# Side-chain replacements in a nanobody against Cas6/Cmx6

The target is the type I-MYXAN CRISPR-associated protein Cas6/Cmx6 from Alicyclobacillaceae: MEEMSVQKRLSYRFSLYGDRIPTDHGEALYAAISGICPDLHELNGFSLSPVVRTVAVGNELLLQPGSCFFARVPETHLAQLVTISGKTLSLRAATVRVGPMQVQLIQPATILRSRVVTFKNAVTEVSLLRKVEEALHEMGGDASIKIMRRRILTIHAKKVIGFGVELSGLLEEASLALQVHGIGGRRRFGCGVFLPGAEVIGA

The starting design is a nanobody (VHH): DVQLQESGGGLVQAGGSLRLSCAASGSVFDFILMGWWRQAPGKEREFVARITSEGSTLLADSVKGRFTISIDSAENTLALQMNRLKPEDTAVYYCFAIKNMVYWGQGTQVTVSS

The site on the target includes helical residues V6, Q7 and L78 to Q80, strand residues L10 and M101 to L105, and loop residues E75 and T76. Both chains are numbered sequentially, without an antibody numbering scheme.

All structures and binding outcomes here are computed by a model, not measured. Each candidate is built from and compared with the reference, the best design so far. Every replacement is in the nanobody.

## 1. T52H + N100H

T52 in CDR2 rests against target V6 and Q7, while N100 in CDR3 forms a backbone-to-backbone hydrogen bond with target V103. The calculation strongly disfavors the pair. Both histidines keep these contacts, but binder I32 and E54 lose target V6, and binder R50 loses target Q7. The rings may displace their neighbors, though neither is tested alone.

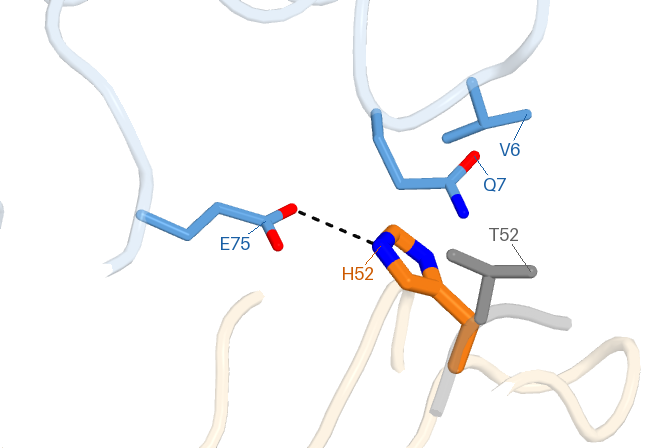
T52H beside target V6, Q7 and E75, with the old side chain gray, the new one orange and target residues blue. The close-ups each come from a single predicted structure, whose polar contacts are dashed; some don't hold up in repeat predictions, and the text doesn't count them.

## 2. L33H + L58Y

L33 in CDR1 grazes target Q7, L10 and E75, and L58 in CDR2 grazes target E75 and T76. This candidate ranks far worse, and the model cannot place it reliably. Either polar ring might fit poorly where a leucine sat.

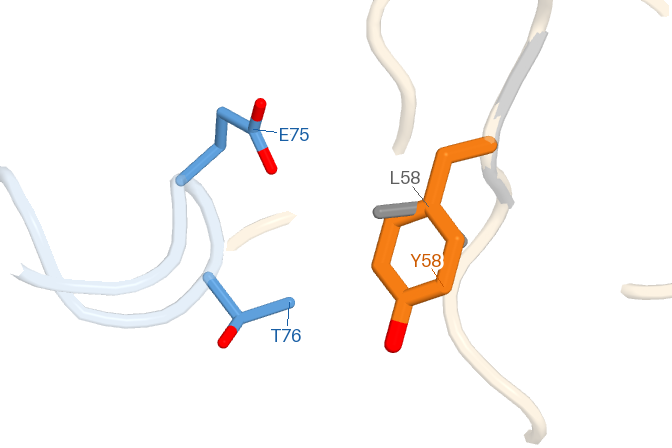
L58Y overlaid on the reference pose, near target E75 and T76.

## 3. L58Q

L58, lightly touching target E75 and T76, now changes alone. The predicted effect is strongly negative, with no dependable binding pose. Glutamine is close to leucine in size, so leucine's branched, nonpolar shape may matter more than its slight contact suggests.

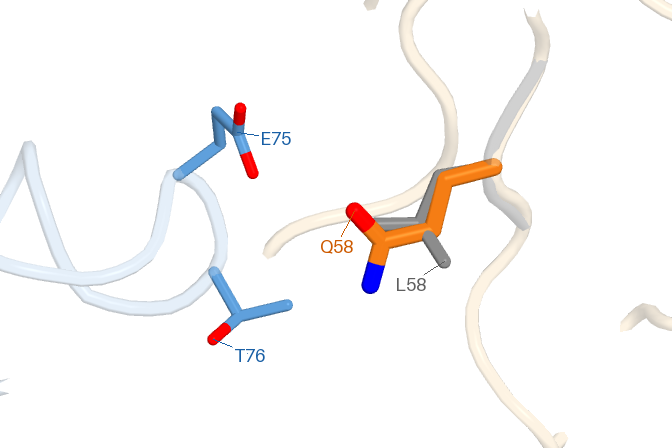
L58Q overlaid on the reference pose, near target E75 and T76.

## 4. R50D

R50 in CDR2 lies against target Q7 and E75 and forms a salt bridge with the latter. Aspartate is predicted to be highly deleterious. It puts a negative charge near E75, probably turning attraction into repulsion. Binder E54 also loses target V6, and binder I98 loses target L10.

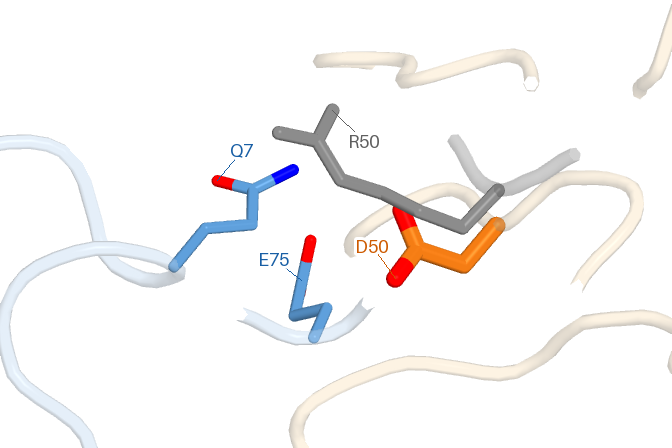
R50D with target Q7 and E75.

## 5. N100F

N100 meets target V103 through a backbone hydrogen bond. Phenylalanine is far inferior by the score. The bond survives, as it needs no particular side chain, but binder R50 and T52 lose target Q7, and binder E54 loses target V6. As in the candidate carrying histidine here, a ring in CDR3 may shift the fit of CDR2.

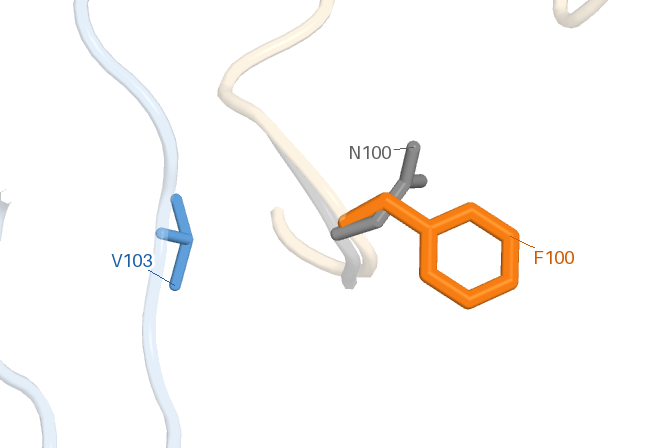
N100F with target V103.

## 6. L58T + K99F

L58 brushes target E75 and T76, and K99 in CDR3 brushes target V103. Together the replacements rank much worse and leave the pose uncertain. Losing L58 could suffice, given candidate 3, but the two effects cannot be separated.

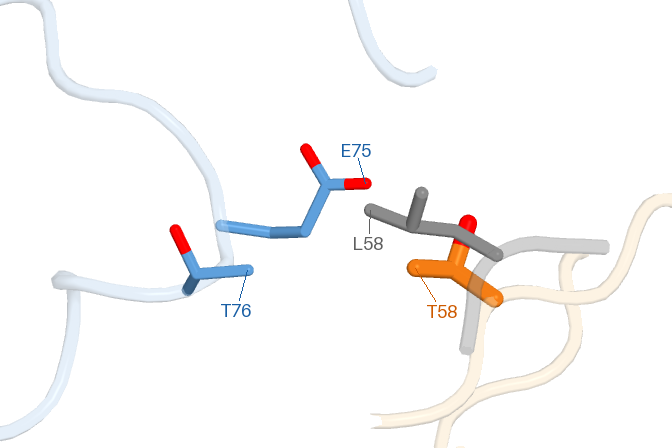
L58T with target E75 and T76.

## 7. E54W

E54 in CDR2 sits against target V6. Tryptophan is heavily disfavored by the calculation. It touches both V6 and Q7 of the target, but binder R50 and T52 lose their contact with Q7. The large ring appears to gain its place at its neighbors' expense.

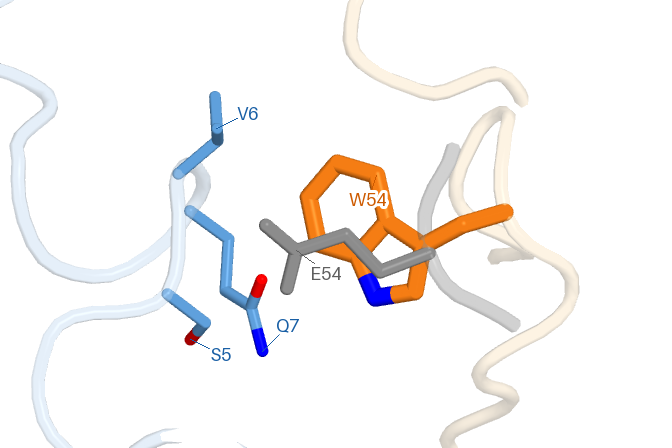
E54W with target S5, V6 and Q7.

## 8. I32V + I98L

I32 in CDR1 contacts target V6, L10 and L105, while I98 in CDR3 contacts target L10, L78 and V103. Conservative as the replacements are, their predicted effect is large and negative, and no reliable pose emerges. Valine is shorter and leucine branches differently, so either could spoil the fit to this hydrophobic patch.

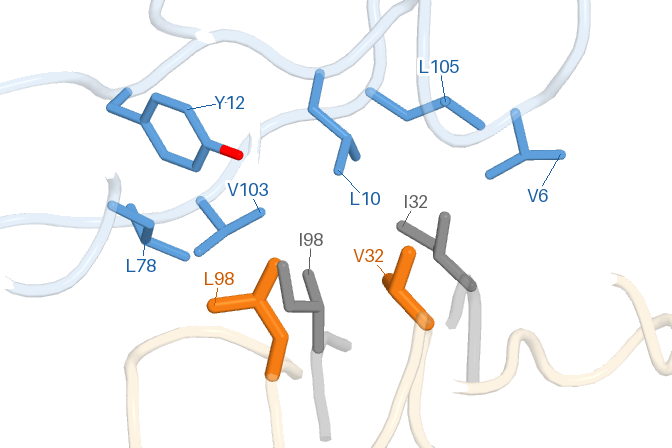
I32V + I98L among target V6, L10, Y12, L78, V103 and L105.

## 9. R50Q

Glutamine replaces the arginine that contacts target Q7 and pairs with target E75. The candidate ranks far below the reference. Q50 only skims target E75, T76 and A79, and the nanobody shifts. Binder I32, L33 and W37 gain target V103, L78 and T83, respectively, while binder I32 loses target V6 and binder F47 loses target T76. Binder E44 also leaves the like-charged target D39. The salt bridge probably helps set the orientation, and a neutral amide cannot supply it.

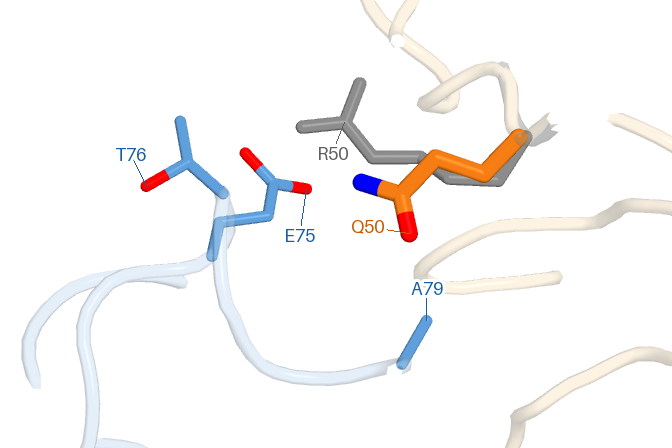
R50Q with target E75, T76 and A79, the old binder overlaid on the new pose.

## 10. E54G

Glycine removes the side chain that lies on target V6. It is predicted to be very deleterious, and the model settles on no trustworthy pose. Lost contact or a looser loop could be responsible. Since tryptophan also fares poorly, position 54 seems to need more than bulk.

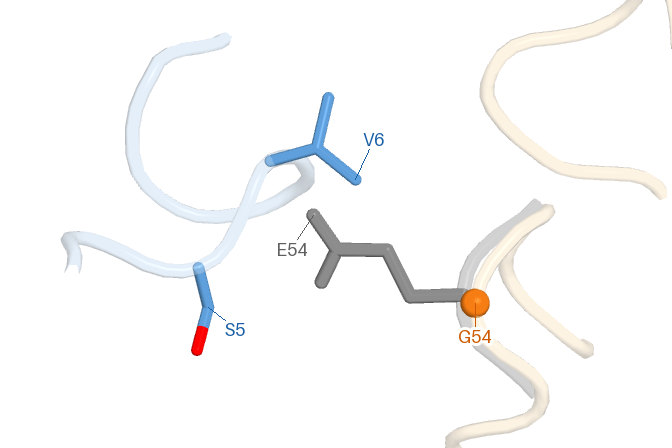
E54G overlaid on the reference pose, near target S5 and V6.

## 11. I32W + T52S

I32 contacts target V6, L10 and L105, and T52 contacts target V6 and Q7. The calculation favors this pair, which becomes the reference. W32 keeps the isoleucine's partners and extends to target V103 and Q104, whereas S52 only grazes V6 and Q7. Binder L33 now rests on target Q7 and L10, and binder E54 hydrogen-bonds to the backbone of target V6.

The broad indole plausibly covers the hydrophobic patch more fully, and serine may give CDR2 room to settle. Neither replacement is isolated, so the credit belongs to the pair.

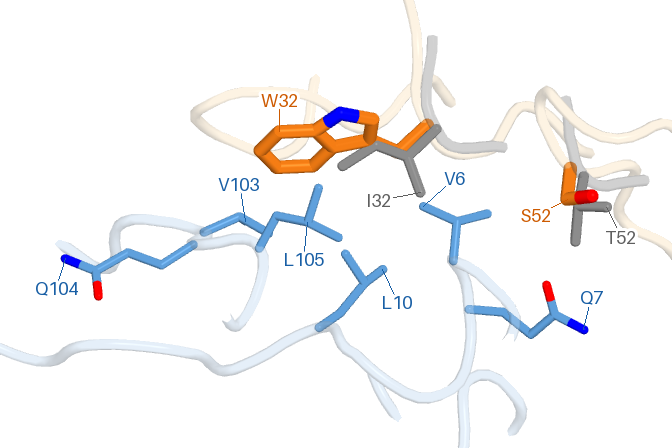
I32W + T52S with target V6, Q7, L10, V103, Q104 and L105.

## 12. M101F

The binder's M101, in CDR3, makes only glancing contact with the target's own M101 and V103. Phenylalanine is superior by the score and joins W32 and S52 in the reference. It lies against target Q102, where a flat, rigid ring may make steadier contact than flexible methionine.

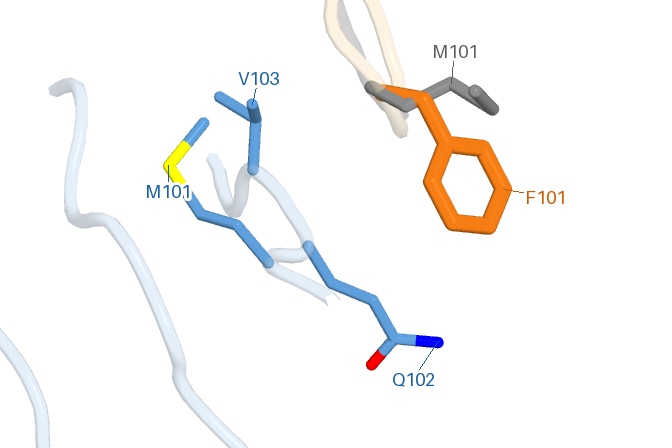
Binder M101F with target M101, Q102 and V103.

## 13. L58Y + N100D

In the present reference, L58 rests on target E75, and N100 retains its backbone bond to target V103. The predicted effect is sharply negative, and the pose is unresolved. Tyrosine may crowd E75, or the added negative charge may unsettle CDR3, but this pairing cannot tell which.

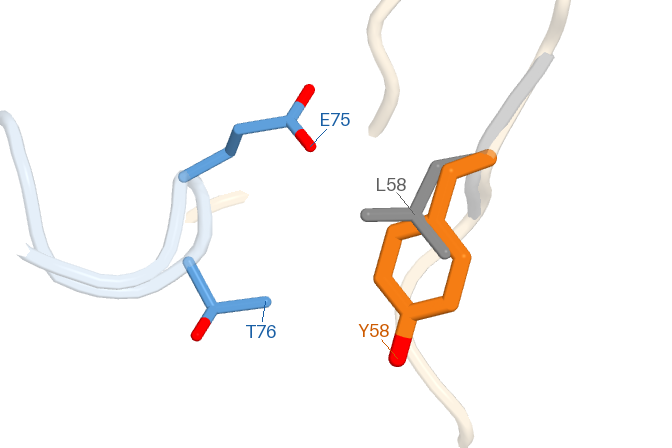
L58Y overlaid on the reference pose, near target E75 and T76.

## 14. K99L

K99 has only marginal contact with target V103. Leucine ranks far worse and yields no credible pose. The contacts do not explain this, although both hydrophobic residues tried here occur in much poorer candidates.

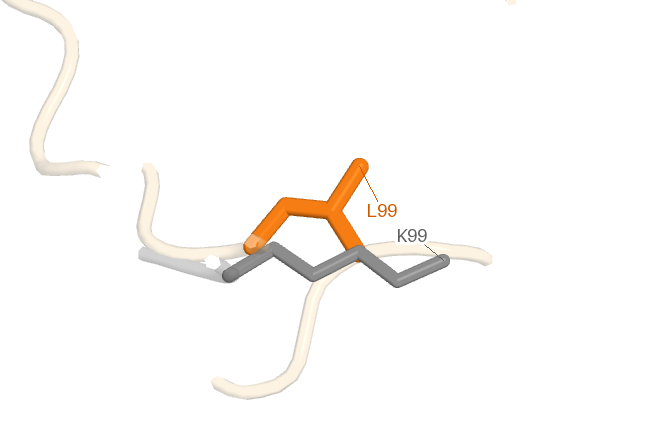
K99L overlaid on the reference pose, with no target residue close enough to draw.

## 15. F101D

Binder F101 lies against target Q102. Aspartate is far inferior by the score, with no well-defined pose. A short, charged side chain probably cannot cover this strand as the ring does, and it is costly to shield from water.

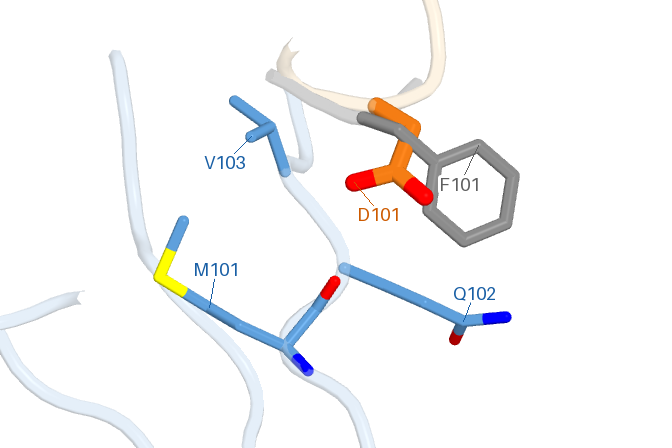
Binder F101D overlaid on the reference pose, near target M101, Q102 and V103.

## 16. W32G + F101L

W32 spans target V6, L10 and V103 to L105, while F101 covers target Q102. The calculation strongly disfavors replacing both, and the nanobody has no reliable placement. Glycine would leave the hydrophobic patch bare, and leucine lacks a flat face, but their separate costs are unknown.

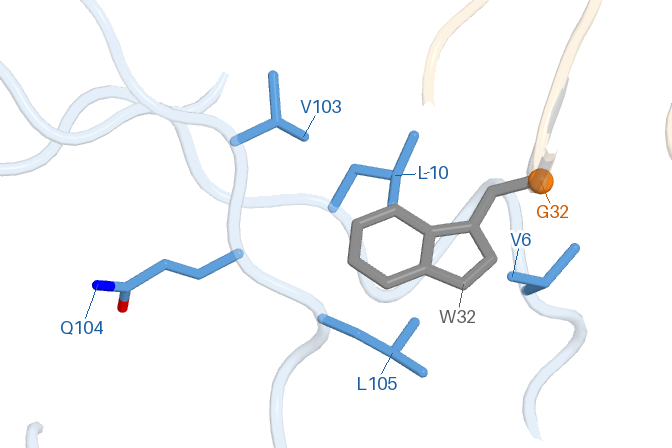
W32G overlaid on the reference pose, near target V6, L10, V103, Q104 and L105.

## 17. R50H

R50 still contacts target Q7 and forms its salt bridge with target E75. Histidine is predicted to be highly deleterious. It touches both residues, but a hydrogen bond to E75 replaces the salt bridge. Binder W37 trades target L78 for T76, binder L33 loses target L10, and binder R45 loses a backbone hydrogen bond with target Q80. Shorter and mostly uncharged, histidine points to the same inference as aspartate and glutamine: this position needs arginine's reach and positive charge.

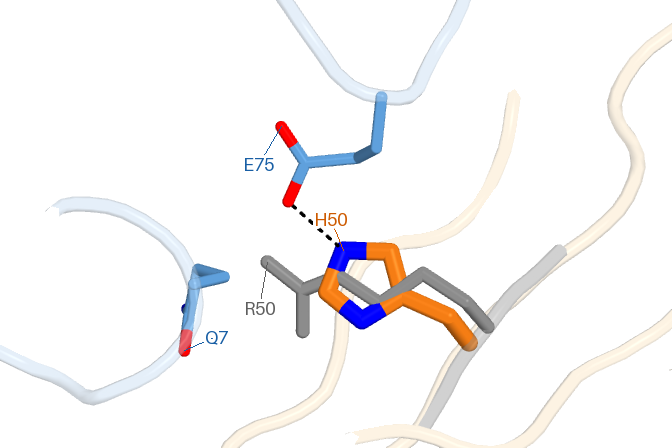
R50H with target Q7 and E75.

## 18. S53P

S53 in CDR2 lightly touches target V6. Proline ranks worse, though the drop is smaller than for the other rejected candidates. It makes no stable contact with the target, and neighboring binder E54 no longer rests on target V6. Proline's restricted backbone may reshape the loop.

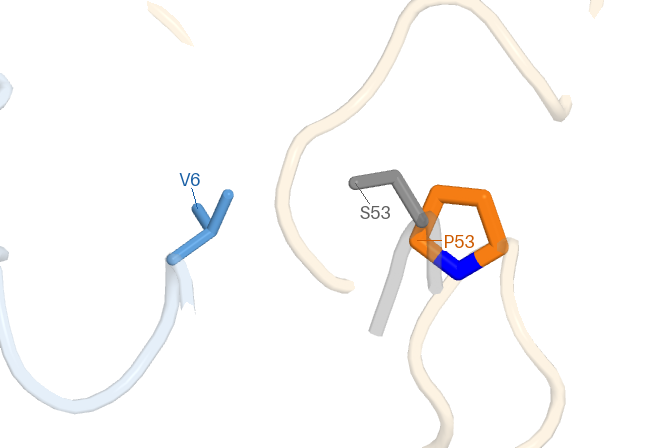
S53P with target V6.

## What the predictions favor at this site

The best design is candidate 12, which carries I32W + T52S + M101F. It ranks better than the start, and its interface is predicted with confidence.

Its sequence is: DVQLQESGGGLVQAGGSLRLSCAASGSVFDFWLMGWWRQAPGKEREFVARISSEGSTLLADSVKGRFTISIDSAENTLALQMNRLKPEDTAVYYCFAIKNFVYWGQGTQVTVSS

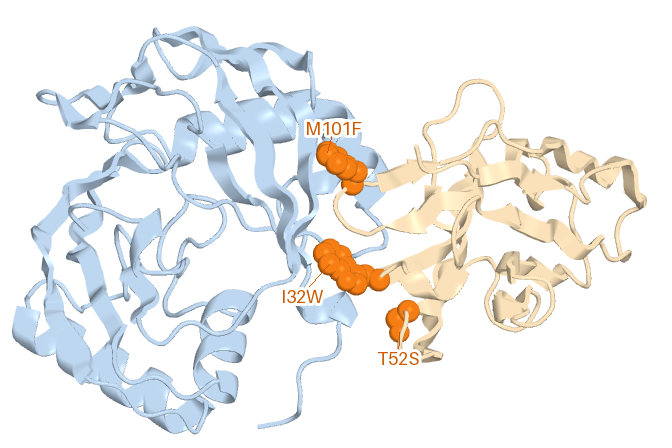
The final complex, with the target pale blue, the binder pale orange and side chains that differ from the start as orange spheres.

The predictions favor broad nonpolar coverage of target V6, L10, V103 and L105, supplied by binder W32 with L33 and I98 alongside. W32 is supported only together with the small S52. Along the target's strand, the preferred arrangement is an aromatic ring at binder position 101 against Q102, with binder N100 making the backbone bond to V103 and binder V102 resting on target M101.

Target E75 is best matched by a long, positive side chain, binder R50, with L58 beside it. Target V6 suits binder E54, which both contacts it and hydrogen-bonds to its backbone. The framework completes the modelled interface: binder F47 meets target T76, W37 meets L78 and A79, R45 meets Q80, and W104 meets V82. Binder E44 remains near the like-charged target D39, and no candidate tests replacing it.

The calculations argue against shortening or neutralizing binder R50, adding rings at 54 or 100, placing aspartate at 101, and putting proline at 53 or glycine at 54. They also favor keeping L58 and K99, a reminder that a residue with little visible contact is not necessarily free to change.